The starting design was a 124-residue nanobody (VHH) against a VapC family toxin from a type II toxin-antitoxin system of Nakamurella aerolata. All complex structures here were predicted, and each mutation's effect on binding was computed from them rather than measured.

Target sequence: MVYLIGGAHPNRQRSQIVLDELVLADTPLATDAEVFQEILHRYGAIDRPDAVQPAFATLEGLVDEVFPIGMTEVRAAKNMMVEGRRVGARAALHVASMRTNDVHRIFTFDRGFDRFLDLDRIA

Starting nanobody: QVQLVESGGGLVQAGDSLRLACAASGITSSIRVMGWFRQAPGKEREYIARISMFAGGTYYADSVKGRYTISRDNAKNTAYLQMNSLKPEDTANYYCAAGGRGRGKFGNGNAAYWGQGTQVTVSS

Modelled complex:
Amino acid sequence: MVYLIGGAHPNRQRSQIVLDELVLADTPLATDAEVFQEILHRYGAIDRPDAVQPAFATLEGLVDEVFPIGMTEVRAAKNMMVEGRRVGARAALHVASMRTNDVHRIFTFDRGFDRFLDLDRIA
Amino acid sequence: QVQLVESGGGLVQAGDSLRLACAASGITSSIRVMGWFRQAPGKEREYIARISMFAGGTYYADSVKGRYTISRDNAKNTAYLQMNSLKPEDTANYYCAAGGRGRGKFGNGNAAYWGQGTQVTVSS
């Protein structure tokens, strides 16, 4: 299973190649509710609520699982931020959700995830 | 929930070309991959090609590479198989298939959805 974050932009050429490869290999794909909150925040901030439904539809059609974010994940993210220097809140939430759901592979161009030794970053 | 309907089969001569179409209907948002298999009389079903419905990446079996092209029209929820330089050994029943969500369903000669098949006969 491969975890998707931040990659709600299907027009990025490299992202399209990697996602096609995962799809053609029948790789199970997952994400979490924080990615959907990021979509809401982004399009709300630029006054484009009309873009929310297409973005949701693309991501929901792509993934097999959307994991919830609850206080278990939020508390784990808080601990990562307090104990680790320069760990961002959204990254910490995604890592916490991956660990809760025993997912270790992540597709992202963010090399900041390389610091988590229990994760295998695909790019 | 998804229906696949093949068309374009028929009788042709060796060296001819033929284009198969597979139209998907129903809950097509669950389809991630469309592809083609074939089955010759007395033989096992053989994988031919598949296309990602996300960005159009393709994969071909070695037996047809260079002669067959898979393509899609997402607006019509349709996949196409262009078959060139046909040989008598290409004679088979050609099946459209579609892969839904999940692990290993399409790549092992299994698919969530199958069409009824369309016959292609290549005479020498």

Residues are numbered sequentially along each chain, not by an antibody scheme.

CDR2 lay along a target helix. Its S52 side chain and the backbone of A55, G56 and G57 hydrogen-bonded to target D20, while F54 rested against target P10, Q16, L19 and L62. R50 hydrogen-bonded to the backbone of target L24. In CDR1, V33 covered target V23, and R32 made a salt bridge with target D64 and a hydrogen bond to the backbone of target L62. CDR3 reached the target's loops, meeting D64 through R101 and G102, and D26 through the backbone of F106 and G107.

## Design 1: G56→P

G56→P in CDR2 ranked far worse than the starting design. The glycine backbone had hydrogen-bonded to target D20, and the variant could not be placed reliably on the target. Proline has no amide hydrogen to offer a carboxylate and restricts the backbone, either of which could have upset this loop.

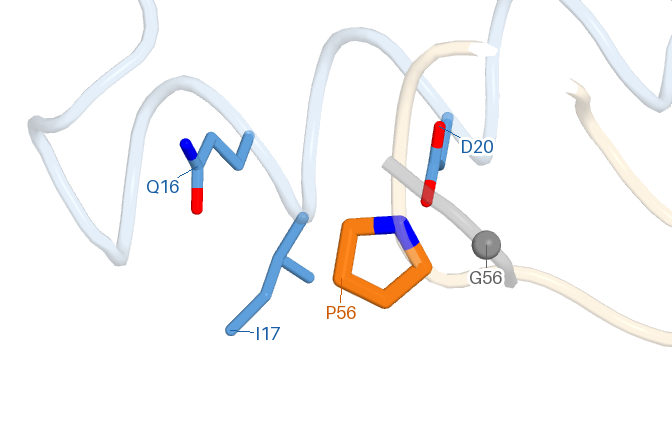
G56→P laid onto the earlier pose near target Q16, I17 and D20, with the old side chain gray, the new one orange and target residues blue. The close-ups each come from a single predicted structure, whose polar contacts are dashed; a bond that most other predictions lack is treated as absent in the text.

## Design 2: R32→P

R32→P in CDR1 came out far behind in the prediction. Arginine had linked the binder to target D64 and the backbone of target L62, and with proline no dependable binding mode emerged. Proline can supply neither the charge nor the side-chain hydrogen bond, and it may also have distorted CDR1.

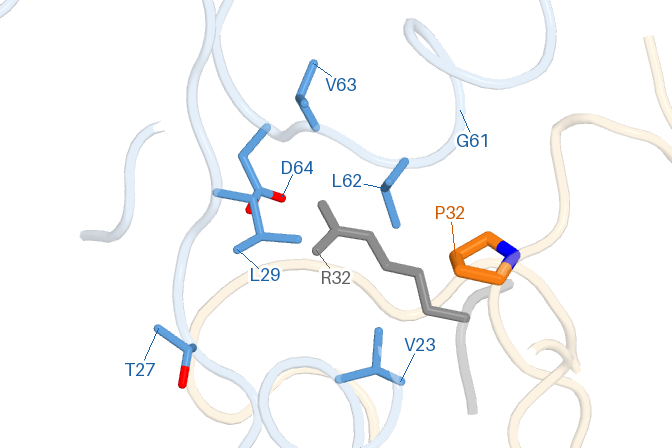
R32→P beside target L62, V63 and D64.

## Design 3: R101→K

R101→K in CDR3 was predicted to bind better. Arginine had leaned against target D64, whereas lysine made no consistent contact. The binder shifted: S29 gained a hydrogen bond to target T58, R50 a salt bridge with target D26, and F54 a contact with target V23. The backbone bonds from G102 to target D64 and G107 to target D26 were lost. Since the charge was unchanged, the gain probably came from the new seating. This became the working design.

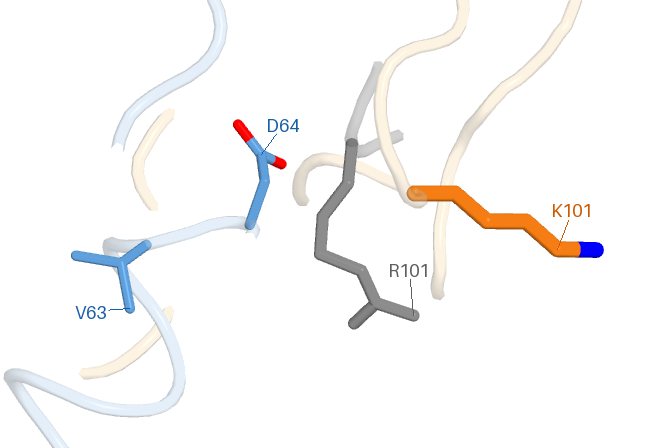
R101→K near target V63 and D64.

## Design 4: F54→Y

F54→Y in CDR2 left the ranking about the same. Tyrosine kept phenylalanine's contacts with target Q16, L19 and L62 but lost V23. As the binder moved, R32 bonded to the backbone of target T27, and K101 reached target E60 and D64. The S29–T58, R32–L62 and R50–D26 binder–target contacts disappeared. Gains and losses may have cancelled, and F54 stayed.

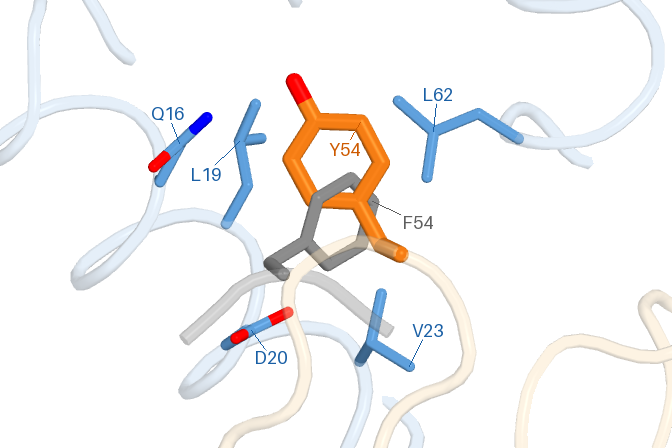
F54→Y among target Q16, L19, V23 and L62.

## Design 5: F106→D

The predicted effect of F106→D in CDR3 was strongly negative. F106 had hydrogen-bonded to target D26 through its backbone, and the variant found no convincing position on the target. Aspartate could in principle make the same bond, so repulsion from D26 or loss of the ring's support for the loop seemed likelier causes.

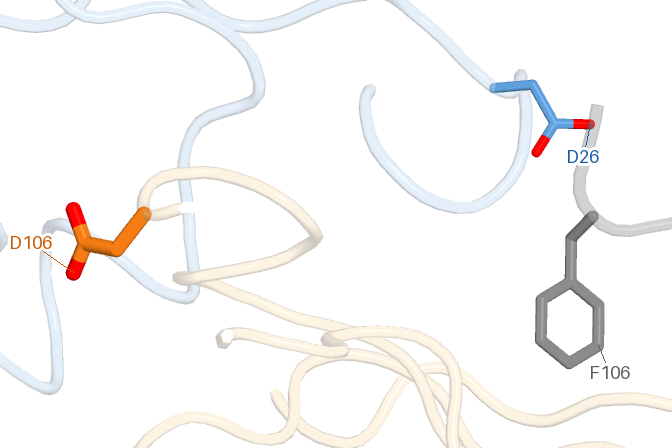
F106→D laid onto the earlier pose near target D26.

## Design 6: A55→F

A55→F in CDR2 came out ahead in the prediction. Alanine had touched target Q16, I17 and D20. Phenylalanine gave up I17, reached target P10 and L19, and kept the backbone bond to D20, plausibly burying more nonpolar surface along the helix.

The binder also resettled. F54 met target G61, and K101 hydrogen-bonded to the backbone of target E60 and V63. S29 lost its bond to target T58, and R32 drew away from target V23 and L62. The working design now carried R101→K + A55→F.

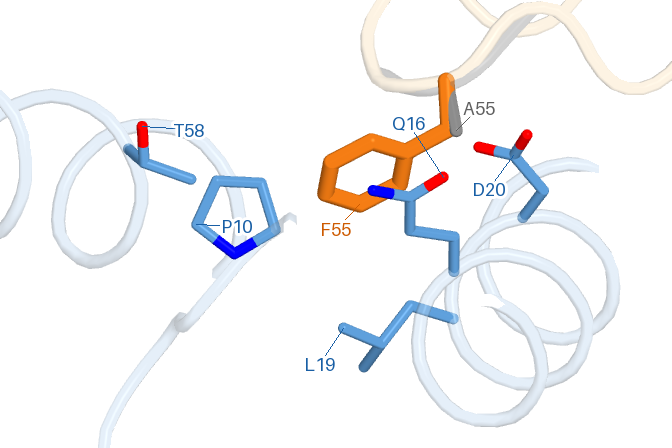
A55→F near target P10, Q16, L19 and D20, with the old binder laid onto the new pose.

## Design 7: S52→G + F55→R

S52→G + F55→R, both in CDR2, ranked far worse, and the predicted placement became unreliable. Glycine removed the serine hydroxyl that had bonded to target D20, along with side-chain contact with target L24. Arginine put a charge where the ring had covered target P10 and L19. Either change could have been responsible.

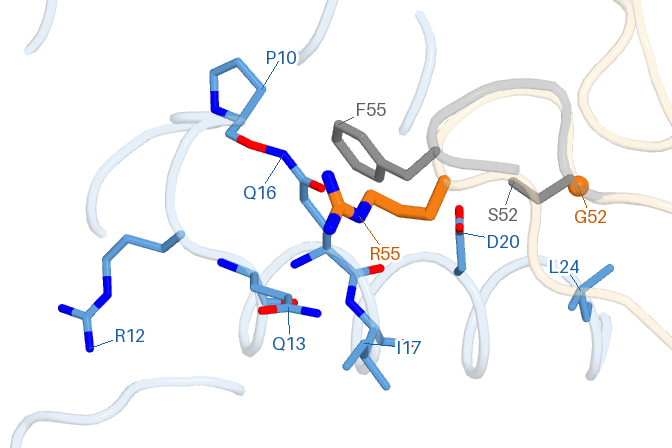
S52→G + F55→R laid onto the earlier pose near target Q16, D20 and L24.

## Design 8: F55→K + G104→A

F55→K + G104→A was computed to be highly unfavorable, with no well-defined complex. F55 had lain along the target helix, while G104 in CDR3 had only grazed target D26. Together with design 7, this suggested that a positive charge suits position 55 poorly despite the nearby target D20, though neither design tested that alone.

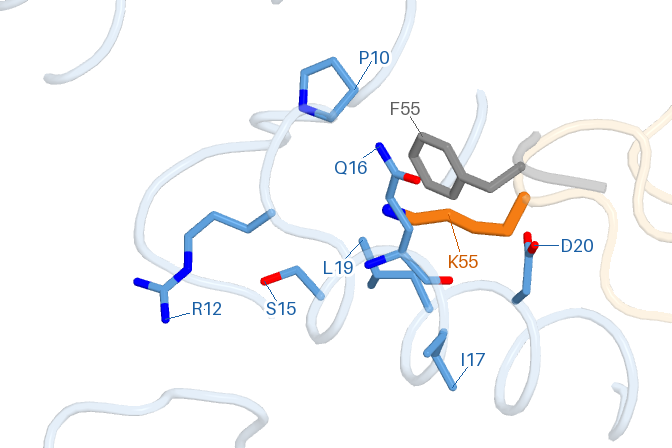
F55→K laid onto the earlier pose near target P10, Q16, L19 and D20.

## Design 9: F54→Q

F54→Q was predicted to bind worse. Glutamine still reached target V23 and L62 but lost the ring's contact with target G61. A flexible polar amide was probably a poorer cover for this nonpolar patch, so F54 was retained.

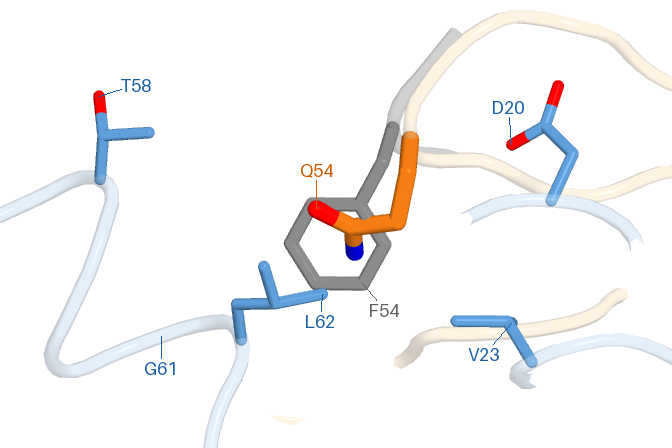
F54→Q beside target V23, G61 and L62.

## Design 10: G99→R

G99→R in CDR3 made no appreciable difference to the ranking. Glycine had no regular target contact, while arginine formed a salt bridge with target D26. Binder R32 gained a bond to the backbone of target V63, but binder K105 lost contact with D26. One basic side chain may simply have displaced another, and the mutation was not kept.

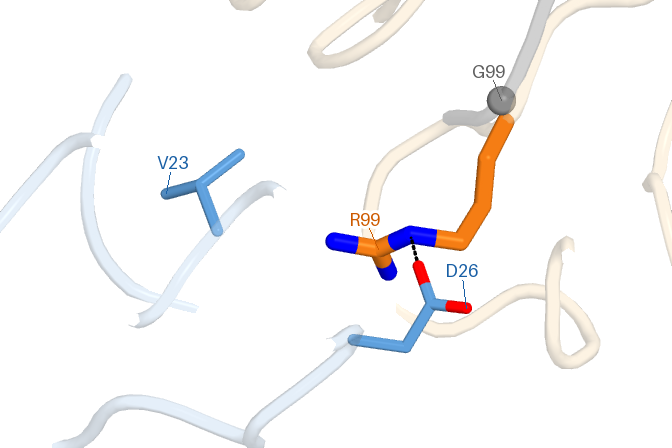
G99→R near target V23 and D26.

## Design 11: A111→L

A111→L in CDR3 was computed to be roughly neutral. Neither side chain engaged the target, so the extra nonpolar bulk apparently had nothing to cover. The working design was unchanged.

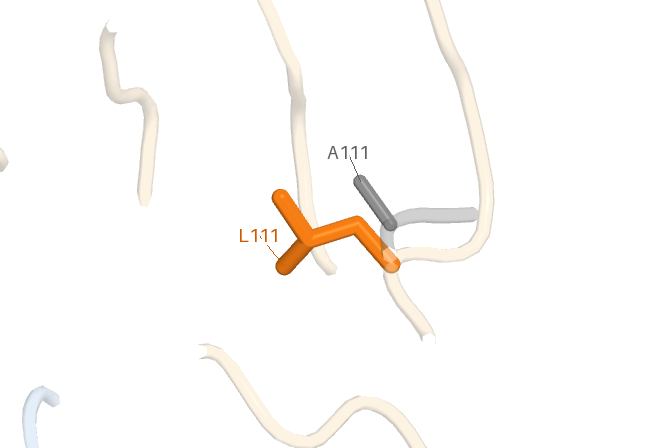
A111→L, with no target residue close enough to be drawn.

## Design 12: I51→P + F106→Y

I51→P + F106→Y came out far behind, and the prediction gave no trustworthy arrangement. I51 in CDR2 had only brushed target L24, and F106 had bonded to target D26 through its backbone. Proline may have disrupted the strand between binder R50 and S52, both of which held the target. The tyrosine's effect could not be separated from this.

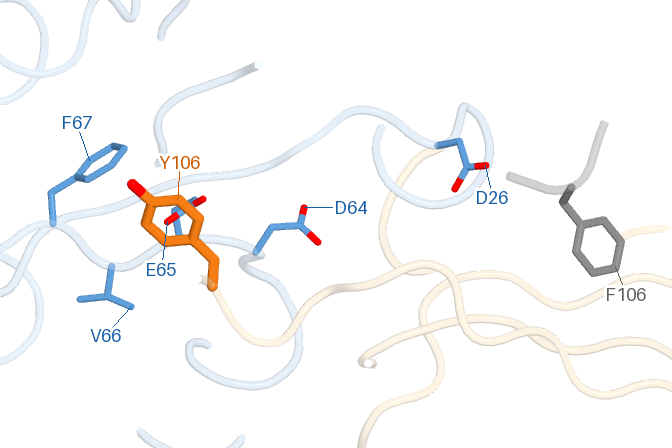
F106→Y laid onto the earlier pose near target D26, D64 and F67.

## Design 13: R32→K + N108→P

R32→K + N108→P ranked better. In CDR1, lysine kept the salt bridge with target D64 and restored the hydrogen bond to the backbone of target L62, which arginine no longer made. Binder K101 also gained contact with target G61.

Position 108 in CDR3 stayed clear of the target before and after. The compact lysine tip may have fitted the site better, or proline may have steadied CDR3. Both mutations entered the working design.

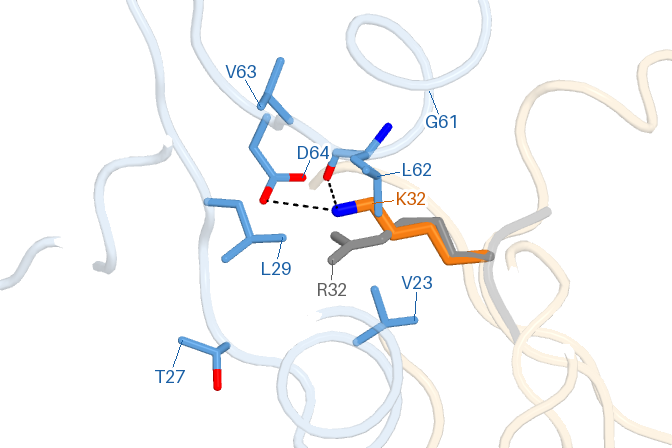
R32→K beside target L62, V63 and D64.

## Design 14: G56→H

G56→H had a negative predicted effect. The backbone bond to target D20 survived, so the contacts did not explain the decline. Taken with the proline result, it suggested that this turn favors glycine's small size or conformational freedom.

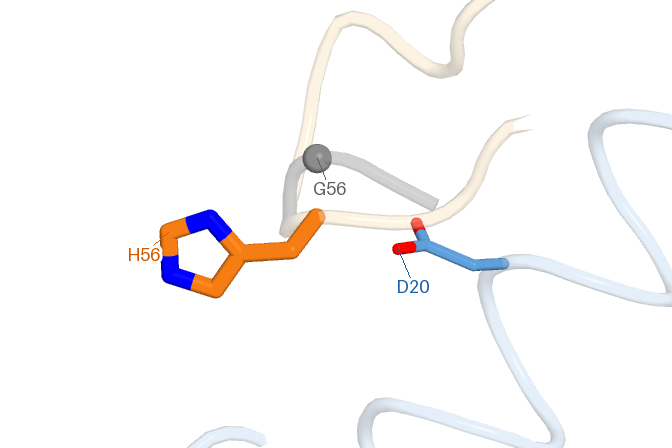
G56→H next to target D20.

## Design 15: F54→A

F54→A came out behind in the prediction. The ring had covered target V23, G61 and L62, whereas alanine only skimmed target D20 and L62. Binder K32 picked up contact with V23, but this apparently did not replace the lost nonpolar packing.

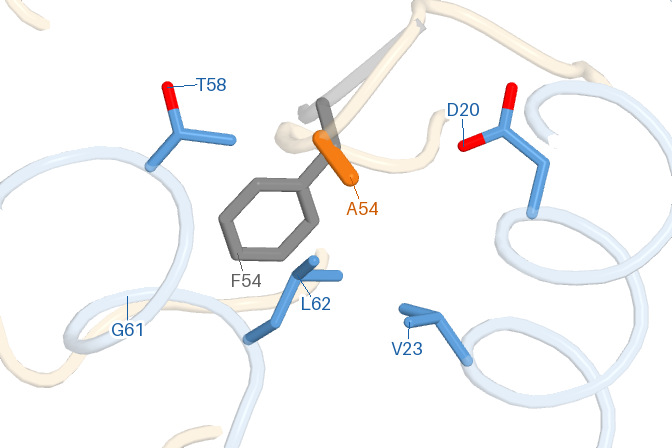
F54→A near target D20, V23, G61 and L62.

## Design 16: K32→R + G107→S

K32→R + G107→S ranked worse. Arginine kept the salt bridge with target D64 but lost the bond to the backbone of target L62, and binder K101 left target G61. Position 107 in CDR3 made no lasting contact with either side chain. The contact changes reversed those of design 13 even with P108 present, which pointed toward lysine at 32, although the serine might also have contributed.

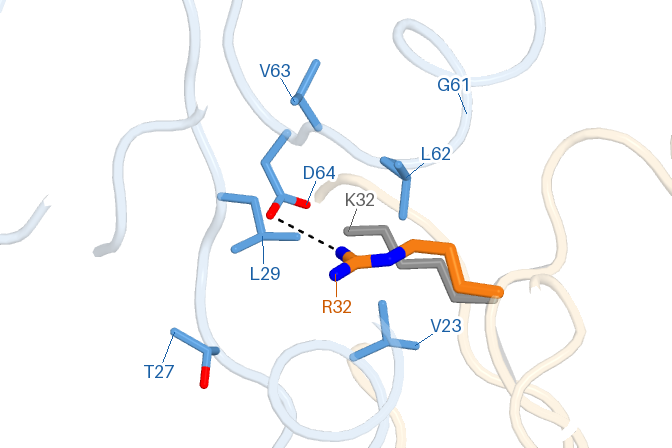
K32→R beside target L62, V63 and D64.

## Design 17: G99→R

G99→R, now alongside K32 and P108, ranked about level with the working design. Arginine again formed a salt bridge with target D26 where glycine had made no contact. Binder K32 met target V23 and the G102 backbone bonded to target D64, while K101 lost target G61. An exposed salt bridge may barely repay the cost of shedding water, and G99 stayed.

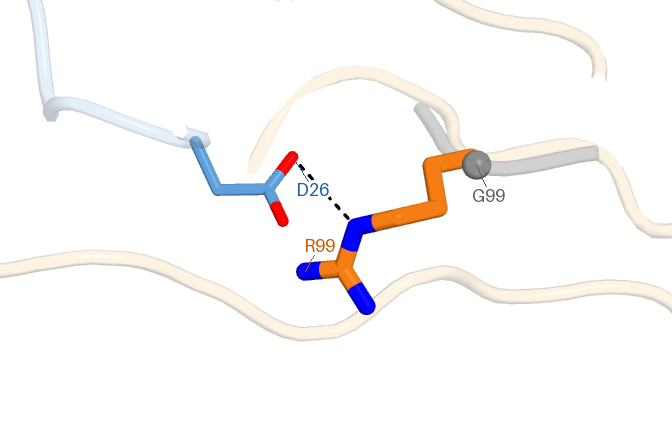
G99→R beside target D26.

## Design 18: F54→Y

F54→Y, now with F55, K32 and P108 present, was predicted to bind far worse. Tyrosine kept contact with target V23 and L62, and traded the ring's packing against target G61 for hydrogen bonds to the backbone of G61 and L62. Binder K32 gained contact with target L62, and F55 with target P10.

These contacts did not explain so large a drop. The same mutation had been neutral in design 4, before F54 settled against target G61, so the later seating may have accommodated a hydroxyl less well.

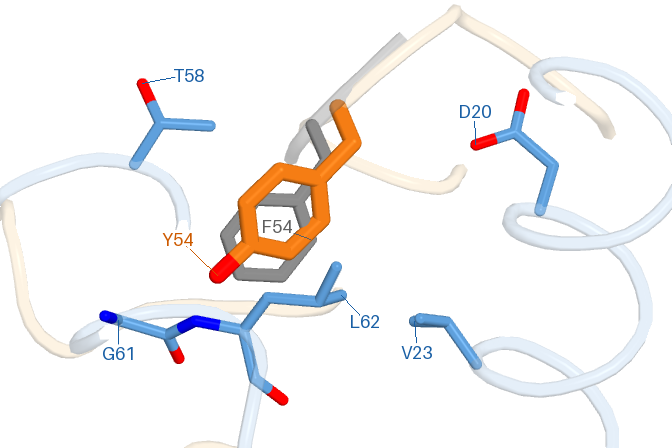
F54→Y among target V23, G61 and L62.

## The resulting design

The best overall was design 13, carrying R32→K + A55→F + R101→K + N108→P. It ranked far better than the start, and its interface was predicted with confidence.

Final nanobody: QVQLVESGGGLVQAGDSLRLACAASGITSSIKVMGWFRQAPGKEREYIARISMFFGGTYYADSVKGRYTISRDNAKNTAYLQMNSLKPEDTANYYCAAGGKGRGKFGPGNAAYWGQGTQVTVSS

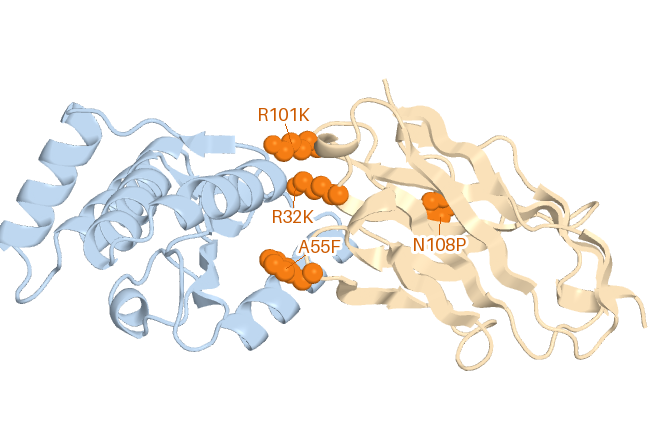
The final complex, with the target pale blue, the binder pale orange and the side chains that differ from the start as orange spheres.

## What the target wants

The predictions favored a CDR2 loop wrapped around target D20, hydrogen-bonding through the S52 hydroxyl and the backbone of positions 55 to 57, with glycine at 56. They favored phenylalanine at 54 over target V23, G61 and L62, and at 55 along target Q16 and L19. Binder V33 and R50 held target V23 and L24 in the final model, but were never varied.

At the edge of that patch, the predictions favored lysines. Binder K32 paired with target D64 and the L62 backbone, though it was never tested alone, and K101 bonded to the backbone of target E60 and V63. Binder K105 lay against target D26.

The predictions argued against proline at 32 or 56, histidine at 56, aspartate at 106, and smaller or more polar residues at 54, where even tyrosine was neutral at best. Basic residues at 55 and proline at 51 were suspect, but appeared only in paired mutations. An added salt bridge from position 99 to target D26, or more bulk at 111, brought no predicted gain.